# Fitting an antibody to a mixed charged and nonpolar site on an ATP-binding protein

This site on an ATP-binding protein posed a problem of mixed chemistry. An alanine-rich helix offered little to grip and was flanked by glutamates, while a neighboring loop and strands placed lysine and arginine beside nonpolar side chains. A binder had to cover shallow hydrophobic surface while accommodating both signs of charge.

Target sequence: MDIELGIQNVARAVTFSTEESAEAVNATISAAVAENKPIVLNDDKGRRIIVPAGALGYAIVGSETKHAVGFGAL

Starting antibody Fv: VH: QVQLQQSGPEVVKPGASVKMSCKASGYTFKYYRMHWVRQKPGQGLDWIGYIYTYKGETDYDEKFKGKATLTSDTSTSTAYMELSSLRSEDTAVYYCARGFPTIFSNSPLDYWGQGTLVTVSS VL: DIVMTQSPDSLAVSLGERVTMNCKSSQSLYDSFDDLNELAWYQQKPGQSPKLLIYWGSYRESGVPDRFSGSGSGTDFTLTISSVQAEDVAVYYCQQSASGYTFGGGTKLEIK

Predicted structure:
């Protein structure tokens, strides 16, 4: 499952893949934002992805995975 | 507002078991680990273990394996700890404490219950 | 097993004084996967539950006064209270979460 995090005042979004369910990811993001806590997620390589409290601009959970069909604009 | 409300004090005899509760409110219970911590009278803090209902995961400090059993009920947002084969040295306050909203197990304990006093006396 | 050693065991200071207390781990608490130190500080006032003050070595929990700060990395960490107030009378515990969960023995702060 693919995730995109937009960071306030940063032009390039943070993108990564995770093996976690969309439900767990959404709950984690929502809880952290509501409680002014850091967002802590993991990618499929075991890295921890951390967005400091108050830094998130937007999140897209479950983004479609692009296929190798010769274009990168999808 | 996050709140952790623990069950009342227990007085039991040596060899007994006790089951205490920690009722959570103000957040989505199953997505947070619930930790348990012991504090013997006049002493510091000992980590017991956690339960993570979302993944069906428990973890225990080695000295509490076989002593403590952690369970939960998502429908009532309640975590439980059962202590077995109680002895006088198990007399302590037992806290529940919530971890950060993270999928990783490694997290600080940001909200604590008021504690449950267990007194083991003959 | 990671051993957490706090010093001093206790201290007494006047109101408004700067206080430092130390926490040392037997192993590094730095996690190279997330570039964080797995170290937290808690305050326990008399008759109360512990309260989180500092996490990841230096991050202040929401609602904790600015006079509390954490510093250090690896094996050596410090909690600082820049100007002690009467309500700061407590025992302060550090805790590692790099391998299991282990608390230090505590530092008792009193006002003289």
């Amino acid at each position: 499952m693919d995730i995109e995090l937009g960071i306030q005042n940063v032009a390039r979004a943070v993108t990564f893949s995770t093996e976690e369910s969309a439900e767990a990811v959404n709950a984690t993001i929502s809880a952290a934002v509501a409680e002014n806590k850091p967002i802590v997620l993991n990618d499929d390589k075991g890295r921890r992805i951390i967005v400091p409290a108050g830094a998130l601009g937007y999140a897209i959970v479950g983004s479609e995975t692009k296929h190798a069909v010769g274009f990168g604009a999808l | 507002q996050v709140q952790l409300q623990q069950s009342g004090p227990e007085v039991v005899k040596p060899g007994a078991s006790v089951k205490m509760s920690c009722k959570a409110s103000g957040y989505t219970f199953k997505y947070y680990r619930m930790h348990w911590v012991r504090q013997k009278p006049g002493q510091g803090l000992d980590w017991i273990g956690y339960i993570y209902t979302y993944k069906g995961e428990t973890d225990y400090d080695e000295k509490f394996k076989g002593k403590a059993t952690l369970t939960s009920d998502t429908s009532t947002s309640t975590a439980y700890m059962e202590l077995s084969s109680l002895r006088s040295e198990d007399t302590a306050v037992y806290y529940c404490a919530r971890g950060f909203p993270t999928i990783f197990s490694n997290s600080p304990l940001d909200y604590w219950g008021q504690g449950t006093l267990v007194t083991v006396s003959s | 097993d990671i051993v957490m050693t706090q010093s001093p065991d206790s201290l007494a200071v006047s109101l408004g004084e700067r206080v430092t207390m130390n926490c040392k781990s037997s192993q590094s608490l730095y996690d190279s996967f997330d570039d964080l130190n797995e170290l937290a500080w808690y305050q326990q006032k008399p008759g109360q539950s512990p309260k989180l003050l500092i996490y990841w070595g230096s991050y202040r929990e929401s609602g904790v006064p600015d006079r509390f700060s954490g510093s250090g990395s690896g094996t050596d960490f410090t909690l600082t209270i820049s100007s002690v107030q009467a309500e700061d009378v407590a025992v302060y515990y550090c805790q590692q979460s790099a391998s299991g969960y282990t608390f230090g023995g505590g530092t008792k702060l009193e006002i003289k």

All structures and outcomes here were computed, with binding judged at the predicted interface, and none was measured. HC and LC mark the antibody's heavy and light chains, each numbered sequentially; residues without a chain label belong to the target. Each mutant was made from, and compared with, the working design, meaning the best design up to that point.

## 1. HC Ile103Pro

HC Ile103Pro, in CDR-H3, left predicted binding essentially unchanged. Isoleucine had rested against Glu20, in the loop before the target helix, and proline did the same. This modest contact apparently required neither isoleucine's branching nor its backbone flexibility. The starting design was kept.

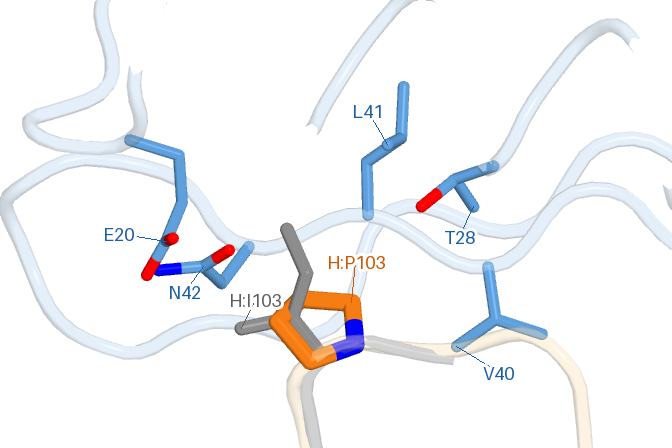
HC Ile103Pro near Glu20, Thr28 and Val40 to Asn42, with the old side chain gray, the new one orange and target residues blue. In every panel, a dashed line is a polar contact in that particular model; the description keeps to bonds found in a majority of the models.

## 2. HC Tyr32Phe and LC Phe33Asp

The mutant combining HC Tyr32Phe and LC Phe33Asp ranked better and became the working design. In CDR-H1, tyrosine had packed against Ala31 and hydrogen-bonded to Glu35. Phenylalanine gave up that bond but covered both Thr28 and Ala31, plausibly suiting this weakly polar helix face. HC Thr102 also gained a hydrogen bond to the Val40 backbone. LC position 33, in CDR-L1, made no lasting contact before or after, and neither change could be credited alone.

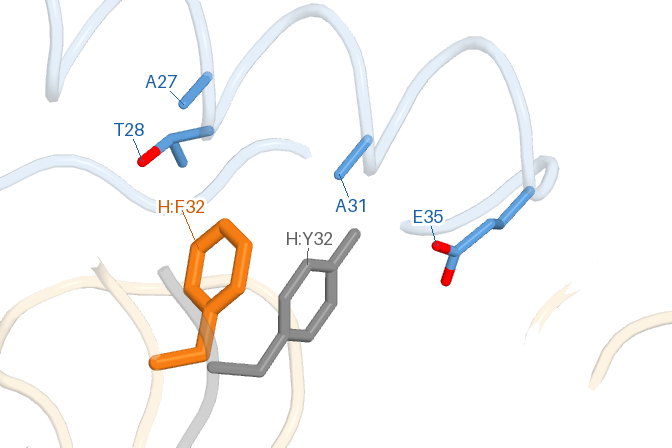
HC Tyr32Phe beside Ala27, Thr28, Ala31 and Glu35.

## 3. HC Tyr31Asp and LC Asp34Ala

Together, HC Tyr31Asp and LC Asp34Ala were predicted to impair binding severely. HC Tyr31, in CDR-H1, had hydrogen-bonded to Glu23 and lain across Glu23, Ala24 and Ala27, while LC Asp34 had formed a salt bridge with Arg48. The mutant could not be placed reliably on the target. Putting an acid near Glu23 and removing one from Arg48 may both have hurt.

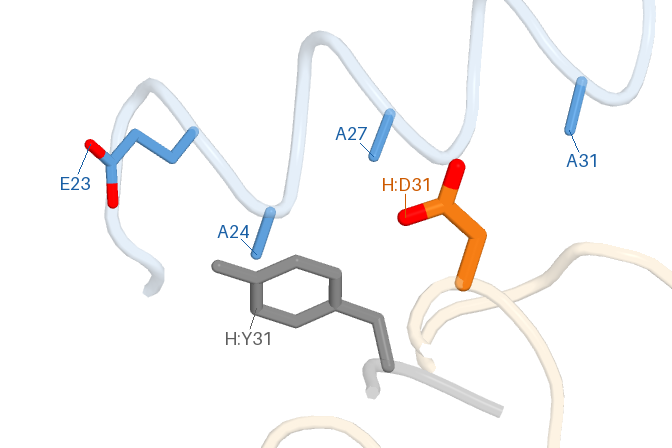
HC Tyr31Asp with Glu23, Ala24, Ala27 and Ala31.

## 4. HC Tyr31Trp and HC Arg98Glu

Predicted binding was reduced by HC Tyr31Trp with HC Arg98Glu. Tryptophan covered the same helix residues as tyrosine but lacked the hydrogen bond to Glu23. At the base of CDR-H3, arginine had paired with Glu35, despite lying near the like charge of Lys37; glutamate engaged neither. Either lost polar interaction could have explained the decline.

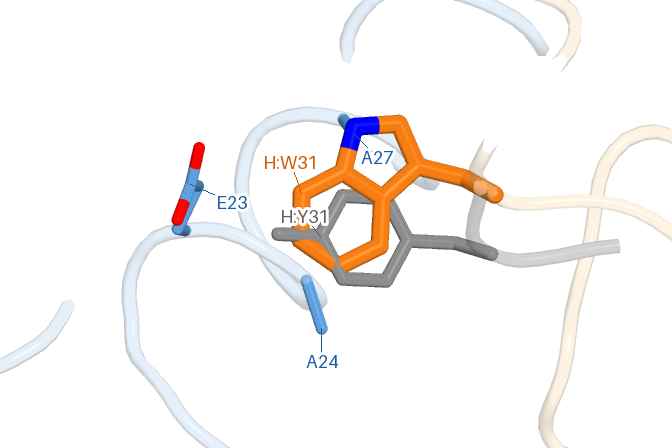
HC Tyr31Trp against Glu23, Ala24 and Ala27.

## 5. HC Ile103Leu

With HC Ile103Leu alone, the mutant was predicted to bind far better, and it became the working design. Leucine retained the Glu20 contact and also reached Ala24. Nearby, HC Tyr54 in CDR-H2 gained packing on Ala24 and hydrogen bonds to Glu20 and the Ser21 backbone. Leucine branches one carbon farther from the backbone than isoleucine, which may have let both loops settle against the start of the helix.

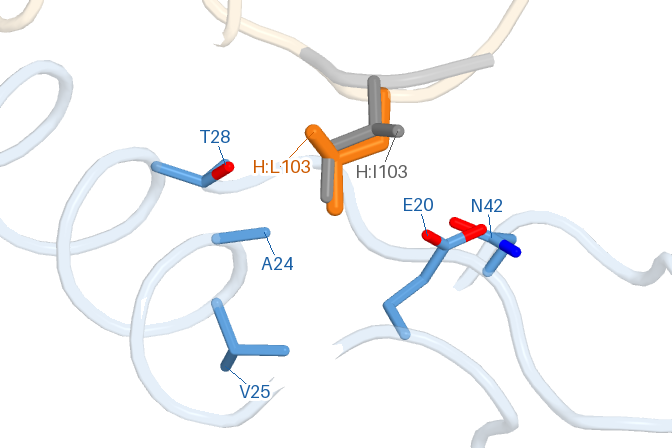
HC Ile103Leu among Glu20, Ala24, Val25, Thr28 and Asn42.

## 6. HC Tyr31Ser and HC Leu103Tyr

Pairing HC Tyr31Ser with HC Leu103Tyr gave a mutant that ranked far worse. Serine only grazed the patch that tyrosine had covered and lost the Glu23 hydrogen bond. HC Tyr103 kept Glu20 but left Ala24 for Thr28, Leu41 and Asn42, hydrogen-bonding to the last. HC Tyr54 lost its hydrogen bonds and packing. The new contacts, including a salt bridge from HC Lys30 to Glu23, apparently could not replace the earlier fit along the helix.

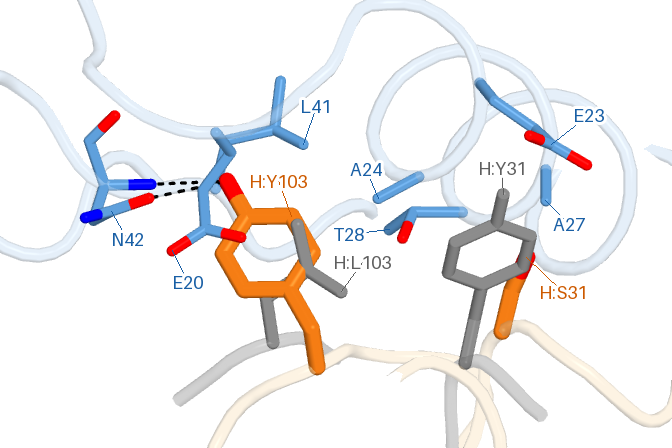
HC Leu103Tyr and HC Tyr31Ser with Glu20, Glu23, Ala24, Ala27, Thr28, Leu41 and Asn42.

## 7. HC Phe32Leu and LC Ser62Arg

HC Phe32Leu plus LC Ser62Arg was predicted to be strongly deleterious. Phenylalanine had spanned Ala27, Thr28 and Ala31, whereas leucine just brushed Ala31. In CDR-L2, arginine packed against Asn36, which serine had scarcely reached, but formed no salt bridge. HC Tyr54 again lost its contacts. The shallow helix face seemed to need a broad ring, although the pairing left that unproven.

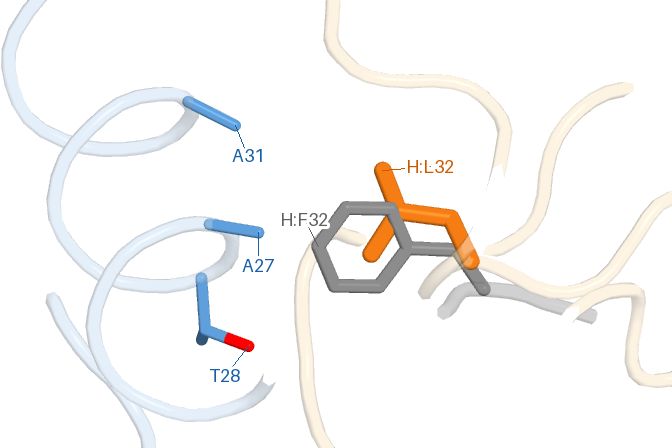
HC Phe32Leu facing Ala27, Thr28 and Ala31.

## 8. HC Tyr54Lys

The single change HC Tyr54Lys was predicted to impair binding. Tyrosine's hydrogen bonds to Glu20 and the Ser21 backbone, and its packing on Ala24, gave way to a glancing contact with Ser21. Lysine might have complemented Glu20, yet it formed no salt bridge, and neighboring HC Lys55 lost its own. A rigid ring with a hydroxyl appeared more useful here than extra positive charge.

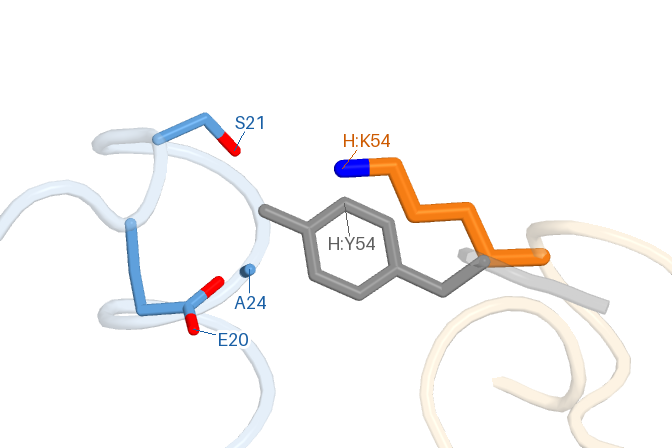
HC Tyr54Lys near Glu20, Ser21 and Ala24.

## 9. HC Tyr31Val and HC Leu103Ile

Predicted binding fell sharply with HC Tyr31Val and HC Leu103Ile. Valine still covered Ala24 and Ala27 but lost Glu23, which paired with HC Lys30 instead. Isoleucine kept Glu20 and Ala24 and added Leu41, while HC Tyr54 lost both hydrogen bonds. Retaining nonpolar contact with the alanines was evidently insufficient.

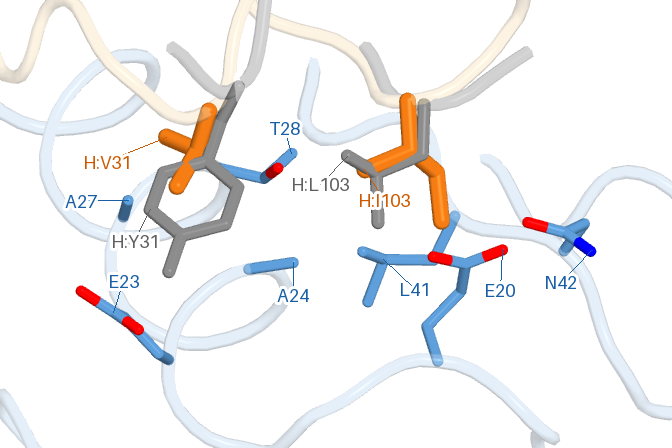
HC Leu103Ile and HC Tyr31Val with Glu20, Glu23, Ala24, Ala27, Thr28, Leu41 and Asn42.

## 10. HC Tyr31Gly and LC Tyr55Leu

The mutant carrying HC Tyr31Gly and LC Tyr55Leu was predicted to bind much worse. Glycine left no side chain to cover the helix or bond to Glu23. In the LC framework, leucine failed to reproduce tyrosine's packing on Pro38, a residue whose ring commonly pairs well with aromatics. HC Tyr54 also disengaged. Added contacts at Val40 and Arg48 did not appear to offset these losses.

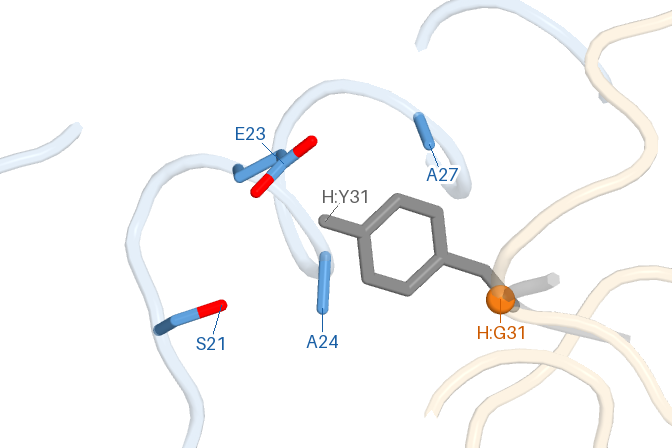
HC Tyr31Gly beside Ser21, Glu23, Ala24 and Ala27.

## 11. HC Phe100Leu and HC Phe104Leu

HC Phe100Leu and HC Phe104Leu, both in CDR-H3, were together predicted to be neutral. HC Phe100 had packed against Lys37 and Pro38, while its replacement only skimmed Lys37. HC Leu104 preserved the Arg48 contact and added Asn42. HC Tyr54 lost its hydrogen bonds and packing here too, so that loss did not always bring a penalty. Gains and losses may have balanced, and the working design kept both phenylalanines.

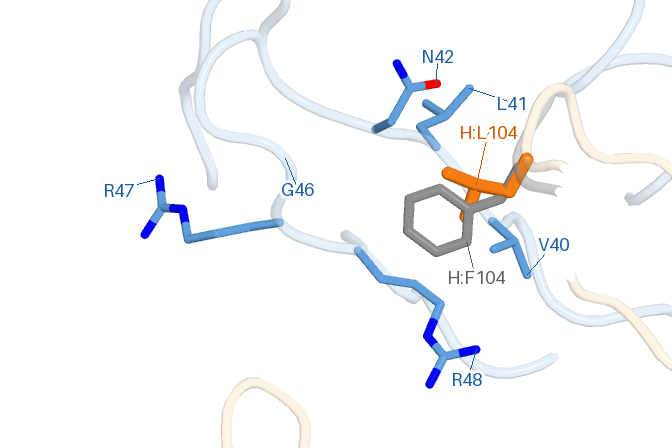
HC Phe104Leu near Val40 to Asn42 and Gly46 to Arg48.

## 12. HC Tyr31Lys and HC Arg98Leu

Combining HC Tyr31Lys and HC Arg98Leu greatly reduced predicted binding. No dependable bound arrangement emerged, so new contacts could not be read. Lysine could in principle have paired with Glu23, but it lacked tyrosine's flat surface, and leucine could not replace arginine's salt bridge to Glu35. The mutant may thus have given up anchors at both ends of the helix.

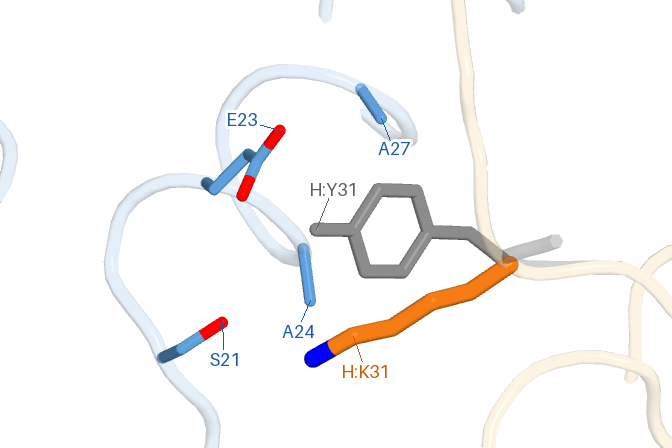
HC Tyr31Lys, laid onto the earlier design's pose, with Ser21, Glu23, Ala24 and Ala27.

## 13. HC Asn106Leu

HC Asn106Leu, in CDR-H3, ranked worse. Asparagine had made only marginal contact with Arg48, and leucine made no persistent contact. Elsewhere, HC Tyr54 lost its Ser21 bond and Ala24 packing, and HC Lys55 lost its Glu20 salt bridge. The local contacts explained little; asparagine may have helped shape the loop.

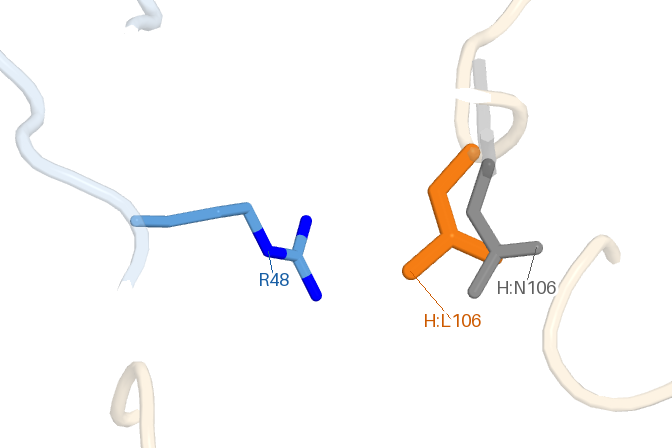
HC Asn106Leu near Arg48.

## 14. HC Tyr31Thr and LC Asp34Gln

A large drop in predicted binding followed HC Tyr31Thr with LC Asp34Gln. Threonine packed against Ala24 and Ala27, but its short side chain did not reproduce the Glu23 hydrogen bond. Glutamine stayed against Arg48, exchanging the salt bridge for a hydrogen bond to its backbone. HC Lys30 again paired with Glu23, and HC Tyr54 lost its contacts. Polarity alone seemed a poor substitute for tyrosine's reach and aspartate's charge.

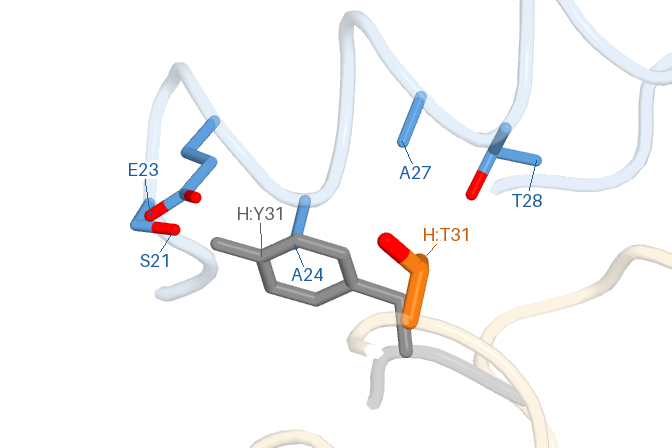
HC Tyr31Thr with Ser21, Glu23, Ala24, Ala27 and Thr28.

## 15. HC Thr53Ser and HC Ser107Asp

Predicted binding was improved by HC Thr53Ser in CDR-H2 together with HC Ser107Asp in CDR-H3, and both entered the working design. Neither position held a steady contact with the target before or after. HC Leu103 gained packing on Val25, while HC Asp110 stopped packing against Lys37 but kept its salt bridge. The benefit was presumably indirect, perhaps through loop positioning, and could not be assigned to either change.

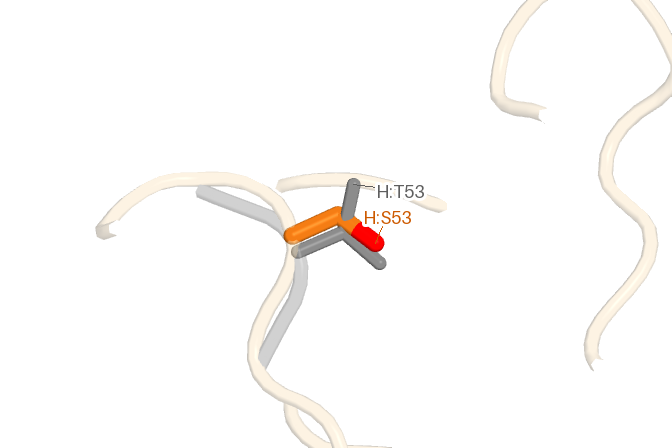
HC Thr53Ser, with no target residue close enough to be drawn.

## 16. HC Leu103Ile

On its own, HC Leu103Ile was predicted to bind worse. Isoleucine kept Glu20 and Ala24 but lost leucine's contact with Val25, and HC Asp110 resumed packing against Lys37. Because the HC Tyr54 bonds survived, this mutant supported a preference for leucine's own shape. Leucine was retained.

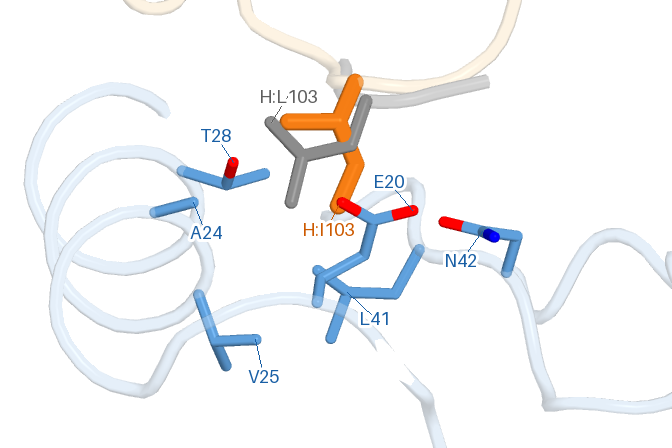
HC Leu103Ile among Glu20, Ala24, Val25, Thr28, Leu41 and Asn42.

## The final design and what the target favored

Mutant 15 was the best design overall and ranked far better than the start, with a confidently predicted interface. It carried HC Tyr32Phe, HC Thr53Ser, HC Ile103Leu, HC Ser107Asp and LC Phe33Asp.

Final design: VH: QVQLQQSGPEVVKPGASVKMSCKASGYTFKYFRMHWVRQKPGQGLDWIGYIYSYKGETDYDEKFKGKATLTSDTSTSTAYMELSSLRSEDTAVYYCARGFPTLFSNDPLDYWGQGTLVTVSS VL: DIVMTQSPDSLAVSLGERVTMNCKSSQSLYDSDDDLNELAWYQQKPGQSPKLLIYWGSYRESGVPDRFSGSGSGTDFTLTISSVQAEDVAVYYCQQSASGYTFGGGTKLEIK

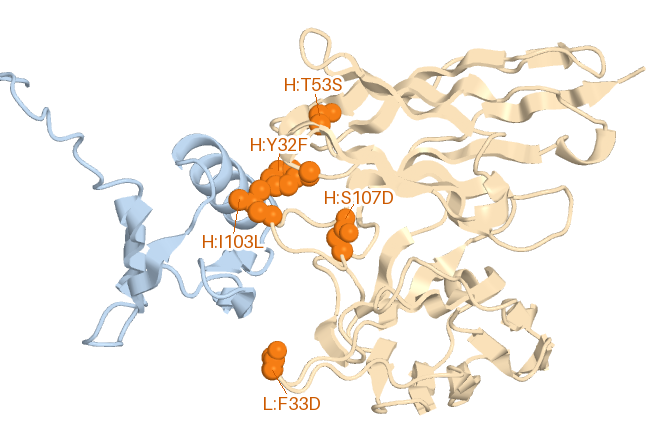
The whole final complex, with the target pale blue, the binder pale orange and side chains that differ from the start as orange spheres.

Along the helix, the predictions favored broad aromatic rings: HC Phe32 over Ala27, Thr28 and Ala31, and HC Tyr31 and HC Tyr54 where a hydroxyl could also reach Glu23 or Glu20. Every mutant replacing HC Tyr31 ranked worse, although each carried a second change. The clearest isolated preference was for leucine over isoleucine at HC position 103, against Glu20, Ala24 and Val25.

Around that core, the favored design matched charges locally. HC Lys55 met Glu20, HC Arg98 met Glu35, HC Asp110 and LC Glu61 met Lys37, and LC Asp31, LC Asp34 and LC Glu38 surrounded Arg48. LC Tyr55 and LC Trp56 covered Pro38, the latter also reaching Val40 and Ile50, while HC Thr102 bonded to the Val40 backbone. Several of these positions were never varied.

The predictions tolerated paired leucines at HC positions 100 and 104. They argued against shrinking the helix-facing aromatics, removing the charges of HC Arg98 or LC Asp34, substituting lysine for HC Tyr54, and placing leucine at HC position 106.